A tryptophan sits on a loop of the target, the prophage LambdaCh01 N-acetylmuramoyl-L-alanine amidase from Clostridium, and a 71-residue minibinder is modelled against it and the neighbouring loops. All structures and binding outcomes here are computed predictions, not measurements.

Target sequence: MYIINPNLKFRGLSYGNNPKMIILHHAEASDCSIQDIHSWHLNNGWSGCGYNYFIKKDGSIYKGRPGNAIGAHCLSYNSVSIGICTEGRFNIERMGEAQYNSLKELTRYLQNKYNINKIYAHSELNETDCPGKNFPLSKIKKEASSNLQNA

Starting binder: MAERVRRIARRYGVDLSGVTPDARRELAFQVARRMGVPQTPASIQRALRDPRFQRGLARLARRHLRRMAEQ

Modelled complex:
Amino acid sequence: MYIINPNLKFRGLSYGNNPKMIILHHAEASDCSIQDIHSWHLNNGWSGCGYNYFIKKDGSIYKGRPGNAIGAHCLSYNSVSIGICTEGRFNIERMGEAQYNSLKELTRYLQNKYNINKIYAHSELNETDCPGKNFPLSKIKKEASSNLQNA
Amino acid sequence: MAERVRRIARRYGVDLSGVTPDARRELAFQVARRMGVPQTPASIQRALRDPRFQRGLARLARRHLRRMAEQ
Repeated sequence: MYIINPNLKFRGLSYGNNPKMIILHHAEASDCSIQDIHSWHLNNGWSGCGYNYFIKKDGSIYKGRPGNAIGAHCLSYNSVSIGICTEGRFNIERMGEAQYNSLKELTRYLQNKYNINKIYAHSELNETDCPGKNFPLSKIKKEASSNLQNA
Repeated sequence: MAERVRRIARRYGVDLSGVTPDARRELAFQVARRMGVPQTPASIQRALRDPRFQRGLARLARRHLRRMAEQ
């Protein structure tokens, strides 16, 4: 598994994130880069990309906001979580195999790195339909449970 | 926007001084989505003058602080 560092330039990050859970998102955009997300978040007044990781449809994985920084992806949970965003609009499309395989590998990596056993969709914690009705939530949650058993 | 959100919440008895500027902005954007306000800084800045928006903001801000305290 290879994680690309795009060297995003953030503005005024707050630190002290204590990751206890992984939170899953979609970009709600069928074709976008992490640079697009970073620019959109800066334009809205945020410090930059609010997610810690971003997975493109081709399966490439990008580093976003540093893991020790407080996120901007799930209100009330940003200081206790790692946010994974996936390229796509999963209310109207489905996740492809390459992207799902990268989500699975990244989830395993982060569970080991932070000793995390809790995985949530954004919609489980906030009032949103993110990451979309077609997002493979049950599938990735089963993988996350299996990772703990095989650790 | 983050400072205006803090000042408005304070008027309603909610102290957001320990909440990051990004989280204050998230509060405003979430209220905007709930109320059908366009998800742009300009539209939300205008909405922050509306007492109905302000009351929604205060409610969400209180919920935010309760959840943080439970962690």

The binder's helix 2 lies across the target's Trp46 and Leu75, while helix 4 meets the target's Leu75 and Ser76. Each trial makes substitutions in the baseline, the best binder so far.

## Trial 1

What happens to binding when the binder carries R25K, L27F, Q39N and R63A? It is predicted to deteriorate sharply. In the baseline, binder Arg25 rests on target Gly45 and Trp46, and binder Leu27 on target Leu75, while the other two residues only graze the target. The variant has no reliable placement, and no single substitution can be blamed.

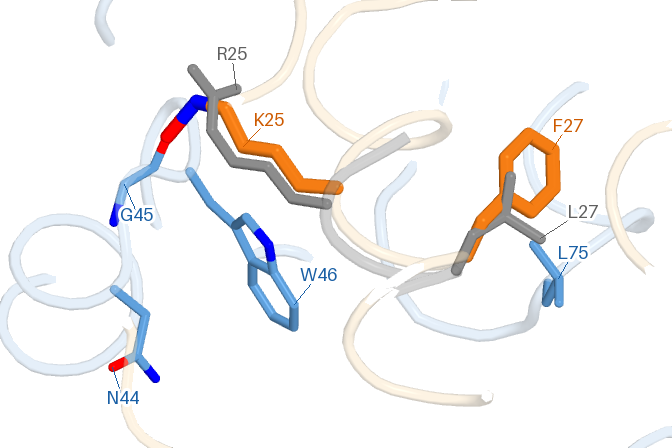
R25K and L27F near target Asn44, Gly45, Trp46 and Leu75, with old side chains gray, new ones orange and target residues blue. Throughout, dashed lines are the polar contacts of just the one model drawn; the text counts only contacts that most of the models share.

## Trial 2

With A23L, L60V, R63K and M68W, does the binder become less sticky? Yes, far less, by prediction. Binder Leu60 and Met68 ordinarily seat helix 4 on target Leu75 and Ser76. Shrinking one and enlarging the other might spoil that fit, but the complex is uncertain and the other substitutions could be responsible.

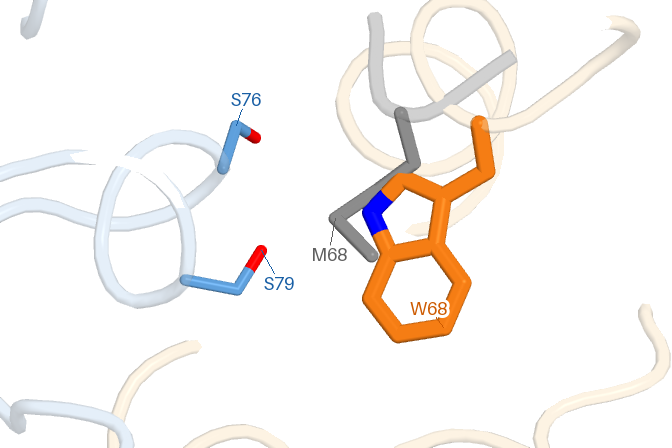
M68W near target Ser76 and Ser79, overlaid on the baseline pose.

## Trial 3

Does E26Q reduce how well the binder holds on? Yes, the predicted hold is greatly reduced. Binder Glu26, on helix 2, touches target Trp46, Ala72 and Leu75 and hydrogen-bonds to Asn78. Glutamine keeps the shape but drops the charge and turns an acceptor oxygen into a donor group, which may suit this spot poorly.

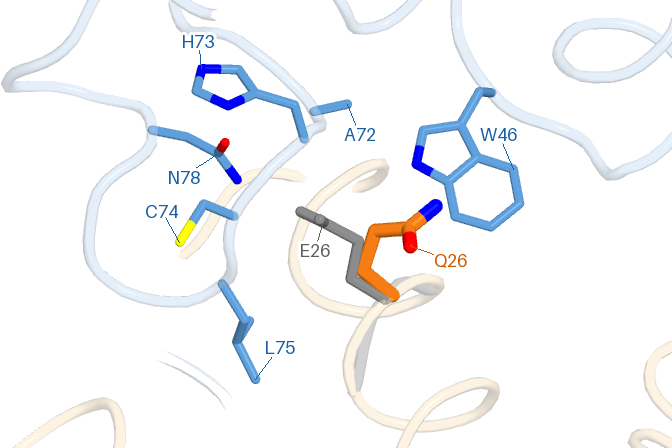
E26Q among target Trp46, Ala72, Leu75 and Asn78, overlaid on the baseline pose.

## Trial 4

Does F29H help or hurt? It hurts predicted binding badly. Binder Phe29 extends from helix 2 onto target Asn44 and Trp46. Histidine, smaller and more polar, is plausibly a poorer cover for the tryptophan, though its own contacts cannot be read reliably.

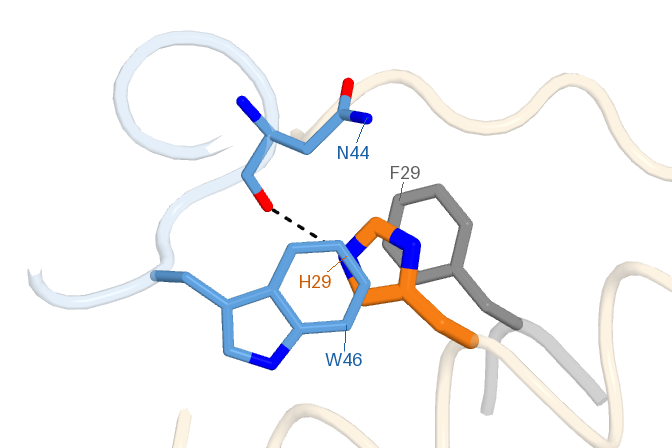
F29H beside target Asn44 and Trp46.

## Trial 5

How does binding respond to E26K? It is expected to weaken greatly. Lysine reverses the charge and cannot accept a side-chain hydrogen bond from target Asn78. That may be why the binder no longer finds a definite placement.

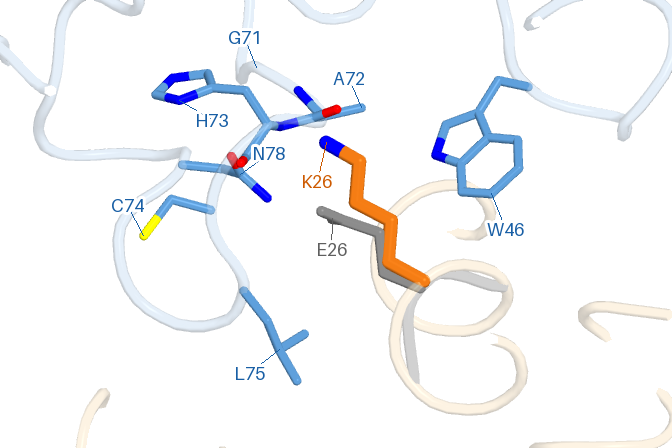
E26K near target Trp46, Leu75 and Asn78, overlaid on the baseline pose.

## Trial 6

Is the binder less sticky with A23L? Yes, much less in the model. Binder Ala23, on helix 2, only brushes target Leu75, yet leucine here leaves the whole complex uncertain. A residue with little contact may matter because it is small.

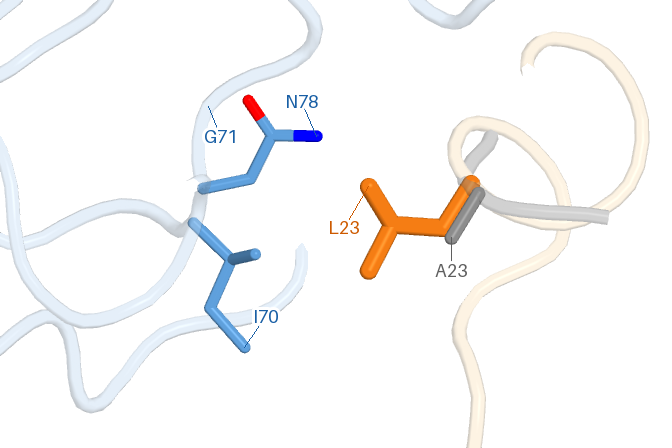
A23L near target Ile70, Gly71 and Asn78.

## Trial 7

Does E26T loosen the binder's hold? No, the predicted hold is about the same. Threonine gives up glutamate's contacts with target Ala72 and Asn78, but stays against Leu75 and hydrogen-bonds to Trp46. The new bond may offset the losses, so a negative charge appears dispensable. With no clear gain, the baseline keeps Glu26.

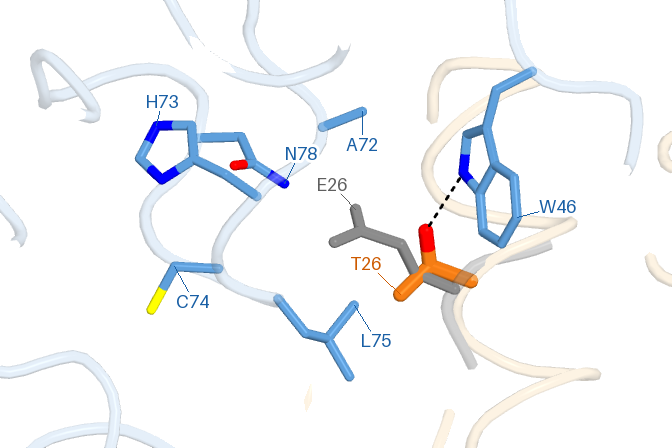
E26T among target Trp46, Ala72, Leu75 and Asn78.

## Trial 8

Do A23M, F29M, L60W and R63K help or hurt? They hurt modelled binding severely. The binder loses the ring that covers target Trp46 and gains bulk at positions 23 and 60, beside target Leu75. Either could matter, but no trustworthy pose emerges to show how.

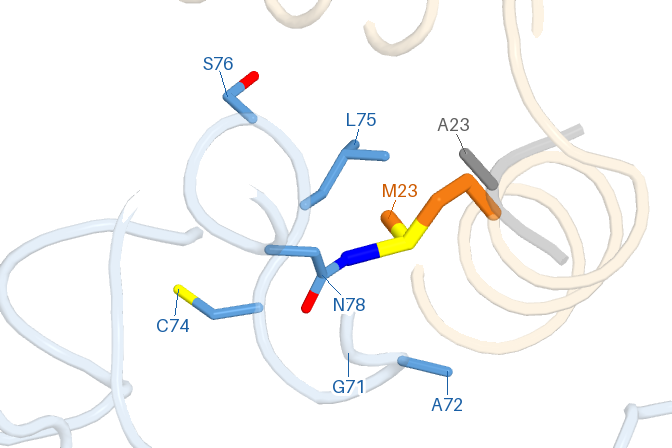
A23M near target Gly71, Ala72, Leu75 and Asn78.

## Trial 9

What does A23I do to binding? It brings a steep predicted decline. Like leucine, isoleucine replaces alanine's light touch on target Leu75 and leaves the placement in doubt. Together they suggest that helix 2 has little room here.

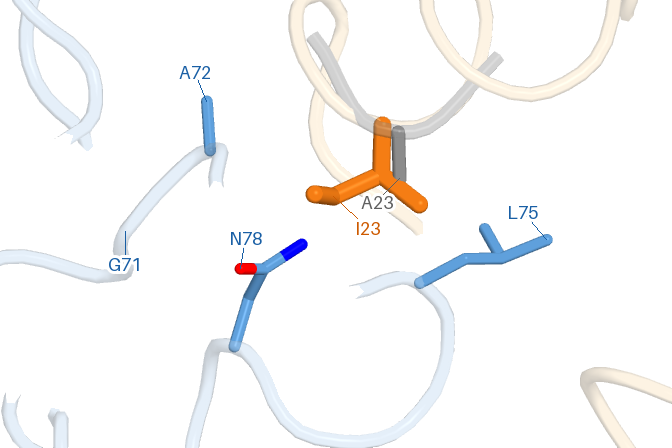
A23I near target Gly71, Ala72, Leu75 and Asn78.

## Trial 10

Does D22H make the binder less sticky? Yes, the computed loss is large. Binder Asp22, on helix 2, nestles against target Trp46 and Ala72, hydrogen-bonds to the backbone and side chain of Ser47, and forms a salt bridge with Arg65. A bulkier, mostly neutral histidine probably cannot reproduce this network.

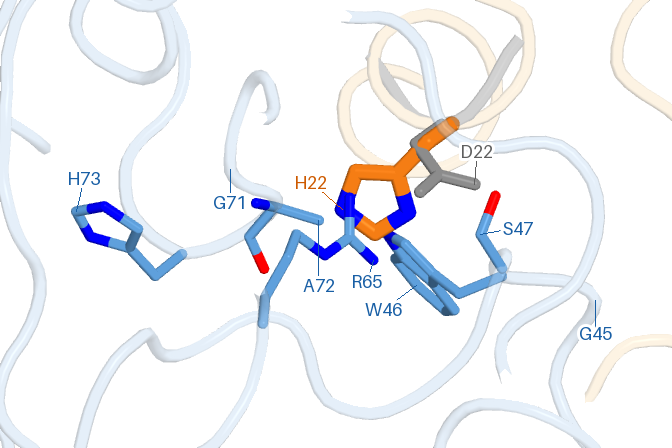
D22H near target Trp46, Ser47 and Arg65, overlaid on the baseline pose.

## Trial 11

Do E26D, P41H, R67F and Q71V weaken the hold? Yes, the predicted hold is far weaker. Besides shortening Glu26, they alter binder residues that meet target Asn44, Ser76 and Val80, including Gln71, which hydrogen-bonds to the target's Ser76 backbone. The new contacts are uncertain and the effects cannot be separated.

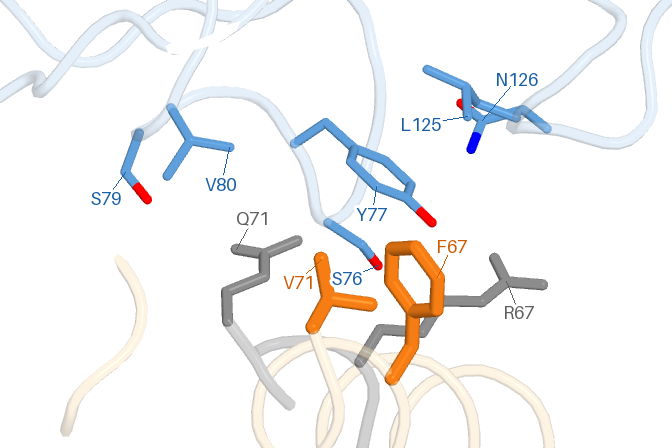
Q71V and R67F near target Ser76, Tyr77 and Val80, overlaid on the baseline pose.

## Trial 12

Do D22M, L27Q, F29Y and L60V help or hurt? They are predicted to hurt greatly. Methionine cannot make aspartate's salt bridge to target Arg65, and two binder leucines that flank target Leu75 are replaced. These are plausible causes, but the variant yields no dependable structure to check.

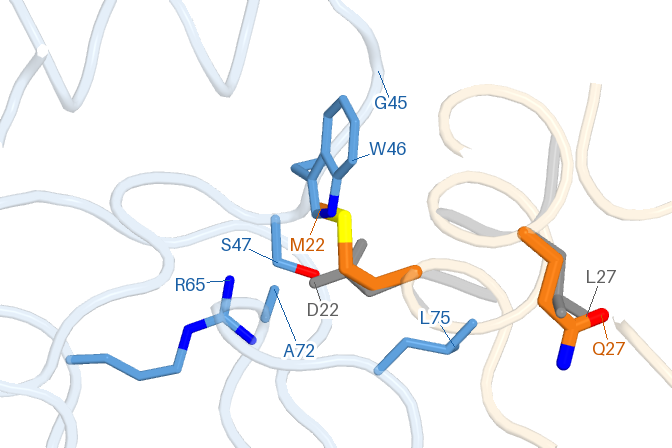
D22M and L27Q near target Ser47, Arg65 and Leu75, overlaid on the baseline pose.

## Trial 13

What happens to binding with R25H, R34A, L60M and H64F? It is predicted to deteriorate. Binder His25 still lies on target Gly45 and Trp46, without arginine's hydrogen bond. R34A removes a salt bridge to target Glu127, L60M loses steady contact with target Leu75, and H64F keeps its packing but drops a hydrogen bond to target Ser76. Binder Glu26 gains bonds to the backbone of target Cys74 and Leu75, apparently too little to compensate.

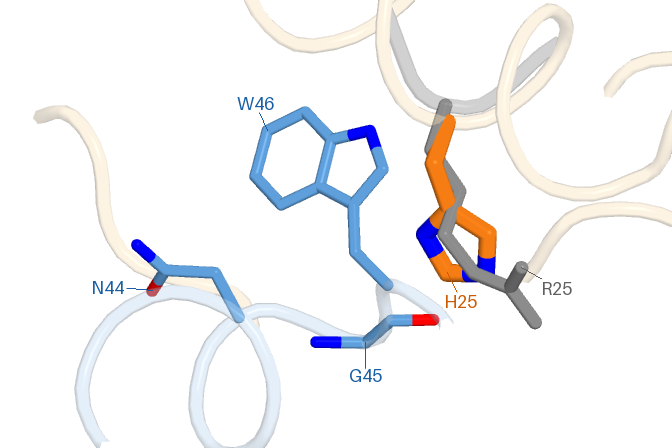
R25H beside target Asn44, Gly45 and Trp46.

## Trial 14

With D22L, does the binder lose stickiness? Yes, a great deal in the prediction. Leucine branches like aspartate but offers neither hydrogen bonds to target Ser47 nor a charge for Arg65. As with histidine, no convincing complex forms, which points to the carboxylate as the useful feature.

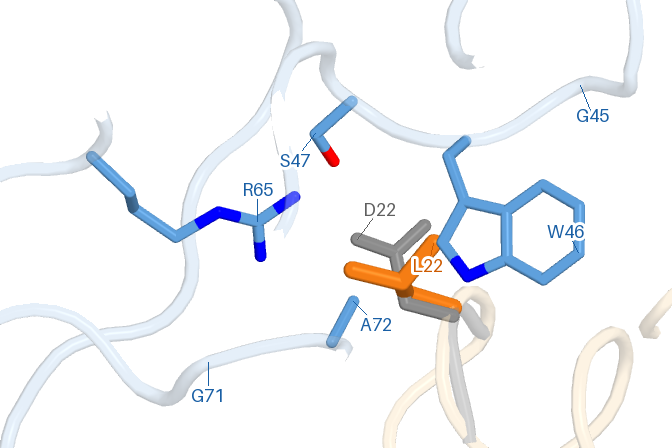
D22L near target Trp46, Ser47 and Arg65, overlaid on the baseline pose.

## Trial 15

Is the hold reduced by T20R, E26K, F29L and R63K? Yes, the computed hold falls sharply. E26K does comparable harm alone and may suffice here. That obscures any effect of replacing binder Thr20, on target Ile70, or binder Phe29, on target Trp46. The starting design remains the baseline.

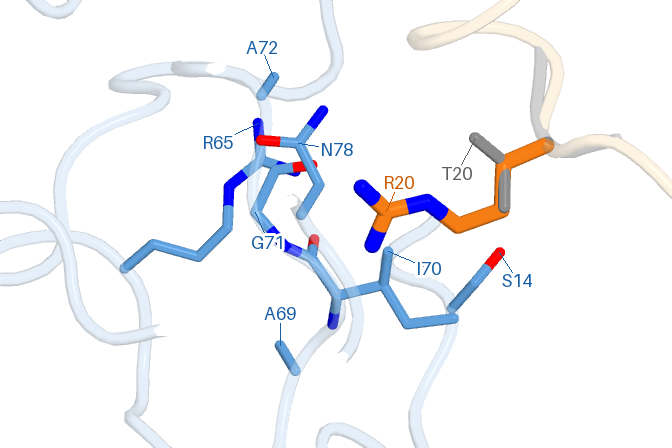
T20R near target Ser14, Arg65 and Ile70, overlaid on the baseline pose.

## Trial 16

Does R25I help or hurt? It helps predicted binding greatly. Isoleucine loses arginine's hydrogen bond to the target's Gly45 backbone but still rests on Gly45 and Trp46. The contacts alone do not explain the gain; a compact, less flexible hydrophobic group may fit the tryptophan better. Lysine and histidine appear here only alongside other substitutions, so they offer no clean comparison. R25I joins the baseline.

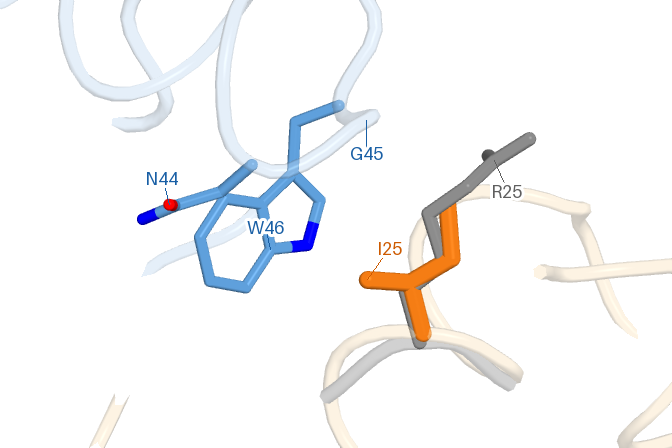
R25I beside target Asn44, Gly45 and Trp46.

## Trial 17

What happens when this baseline carries E26D? Binding is expected to worsen. Binder Glu26 now hydrogen-bonds to the target's Leu75 backbone as well as Asn78. Aspartate still touches target Trp46 and Leu75 but loses both bonds and the Ala72 contact. It seems too short and, unlike threonine, makes no replacement bond. Glu26 stays.

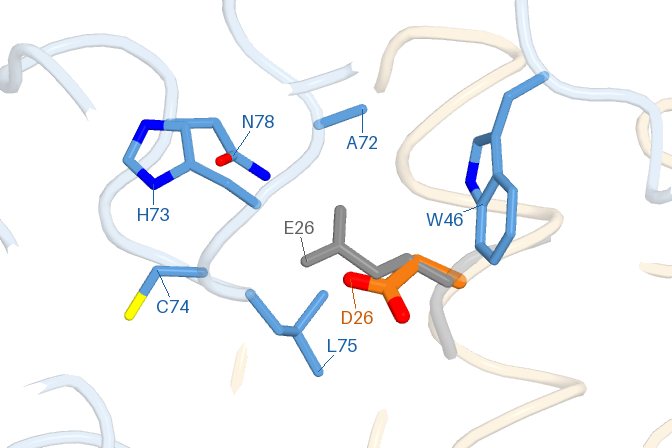
E26D among target Trp46, Ala72, Leu75 and Asn78.

## Trial 18

With P21R, I25V, R67I and E70R, does the binder become less sticky? No, it is predicted to become stickier. Where proline has no lasting contact, binder Arg21 hydrogen-bonds to target Ser47 and the Gly45 backbone. Binder Val25 preserves the packing on target Gly45 and Trp46, and binder Ile67 reaches target Tyr77 as well as Ser76. Binder position 70 has no steady partner before or after. The added contacts may explain the gain, though none is tested alone. All four substitutions are kept.

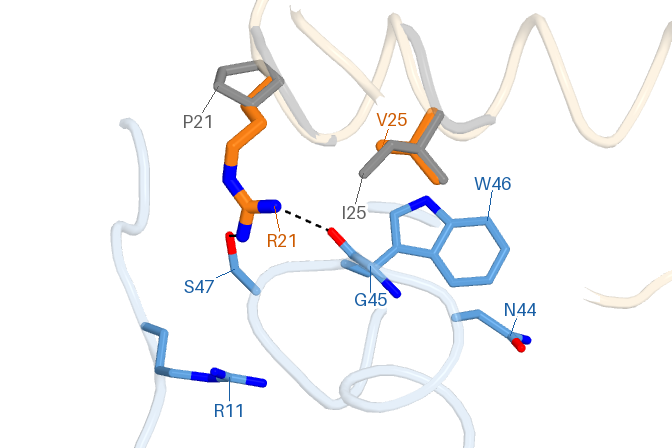
I25V and P21R near target Gly45, Trp46 and Ser47.

## What the predictions favor

The best design carries P21R, R25V, R67I and E70R relative to the start. It is predicted to bind far better, with a confidently modelled interface.

Final binder: MAERVRRIARRYGVDLSGVTRDARVELAFQVARRMGVPQTPASIQRALRDPRFQRGLARLARRHLRIMARQ

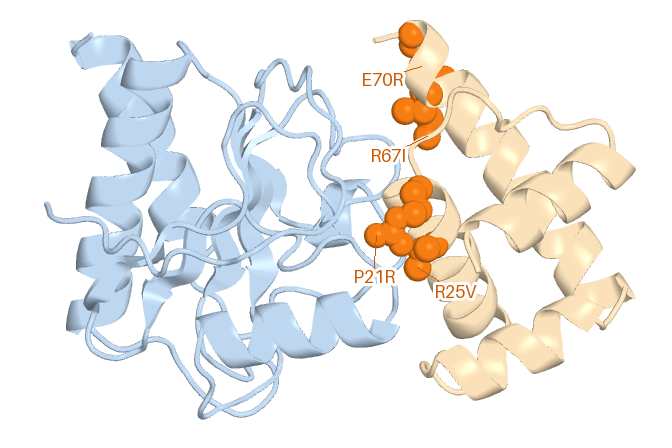
The final complex, with the target pale blue, the binder pale orange and side chains that differ from the start as orange spheres.

The predictions favor a binder whose helix 2 fits closely across target Trp46 and Leu75. On that helix they favor aspartate at 22 for target Ser47 and Arg65, a small alanine at 23, and isoleucine or valine at 25 with phenylalanine at 29 to cover the tryptophan. Binder position 26 does best with a side chain that reaches a hydrogen-bond partner: glutamate, or threonine as tried in the starting design.

Around this core, the best model has binder Leu27 and Leu60 on target Leu75, binder Arg21 bonded to target Gly45 and Ser47, and binder Arg33 and Arg34 paired with target Asp129 and Glu127. Helix 4 lays His64, Ile67 and Met68 against target Ser76. The separate worth of these contacts is untested.

The predictions argue against losing the carboxylate at binder position 22, adding bulk at 23, placing glutamine, lysine or aspartate at 26, or using histidine at 29.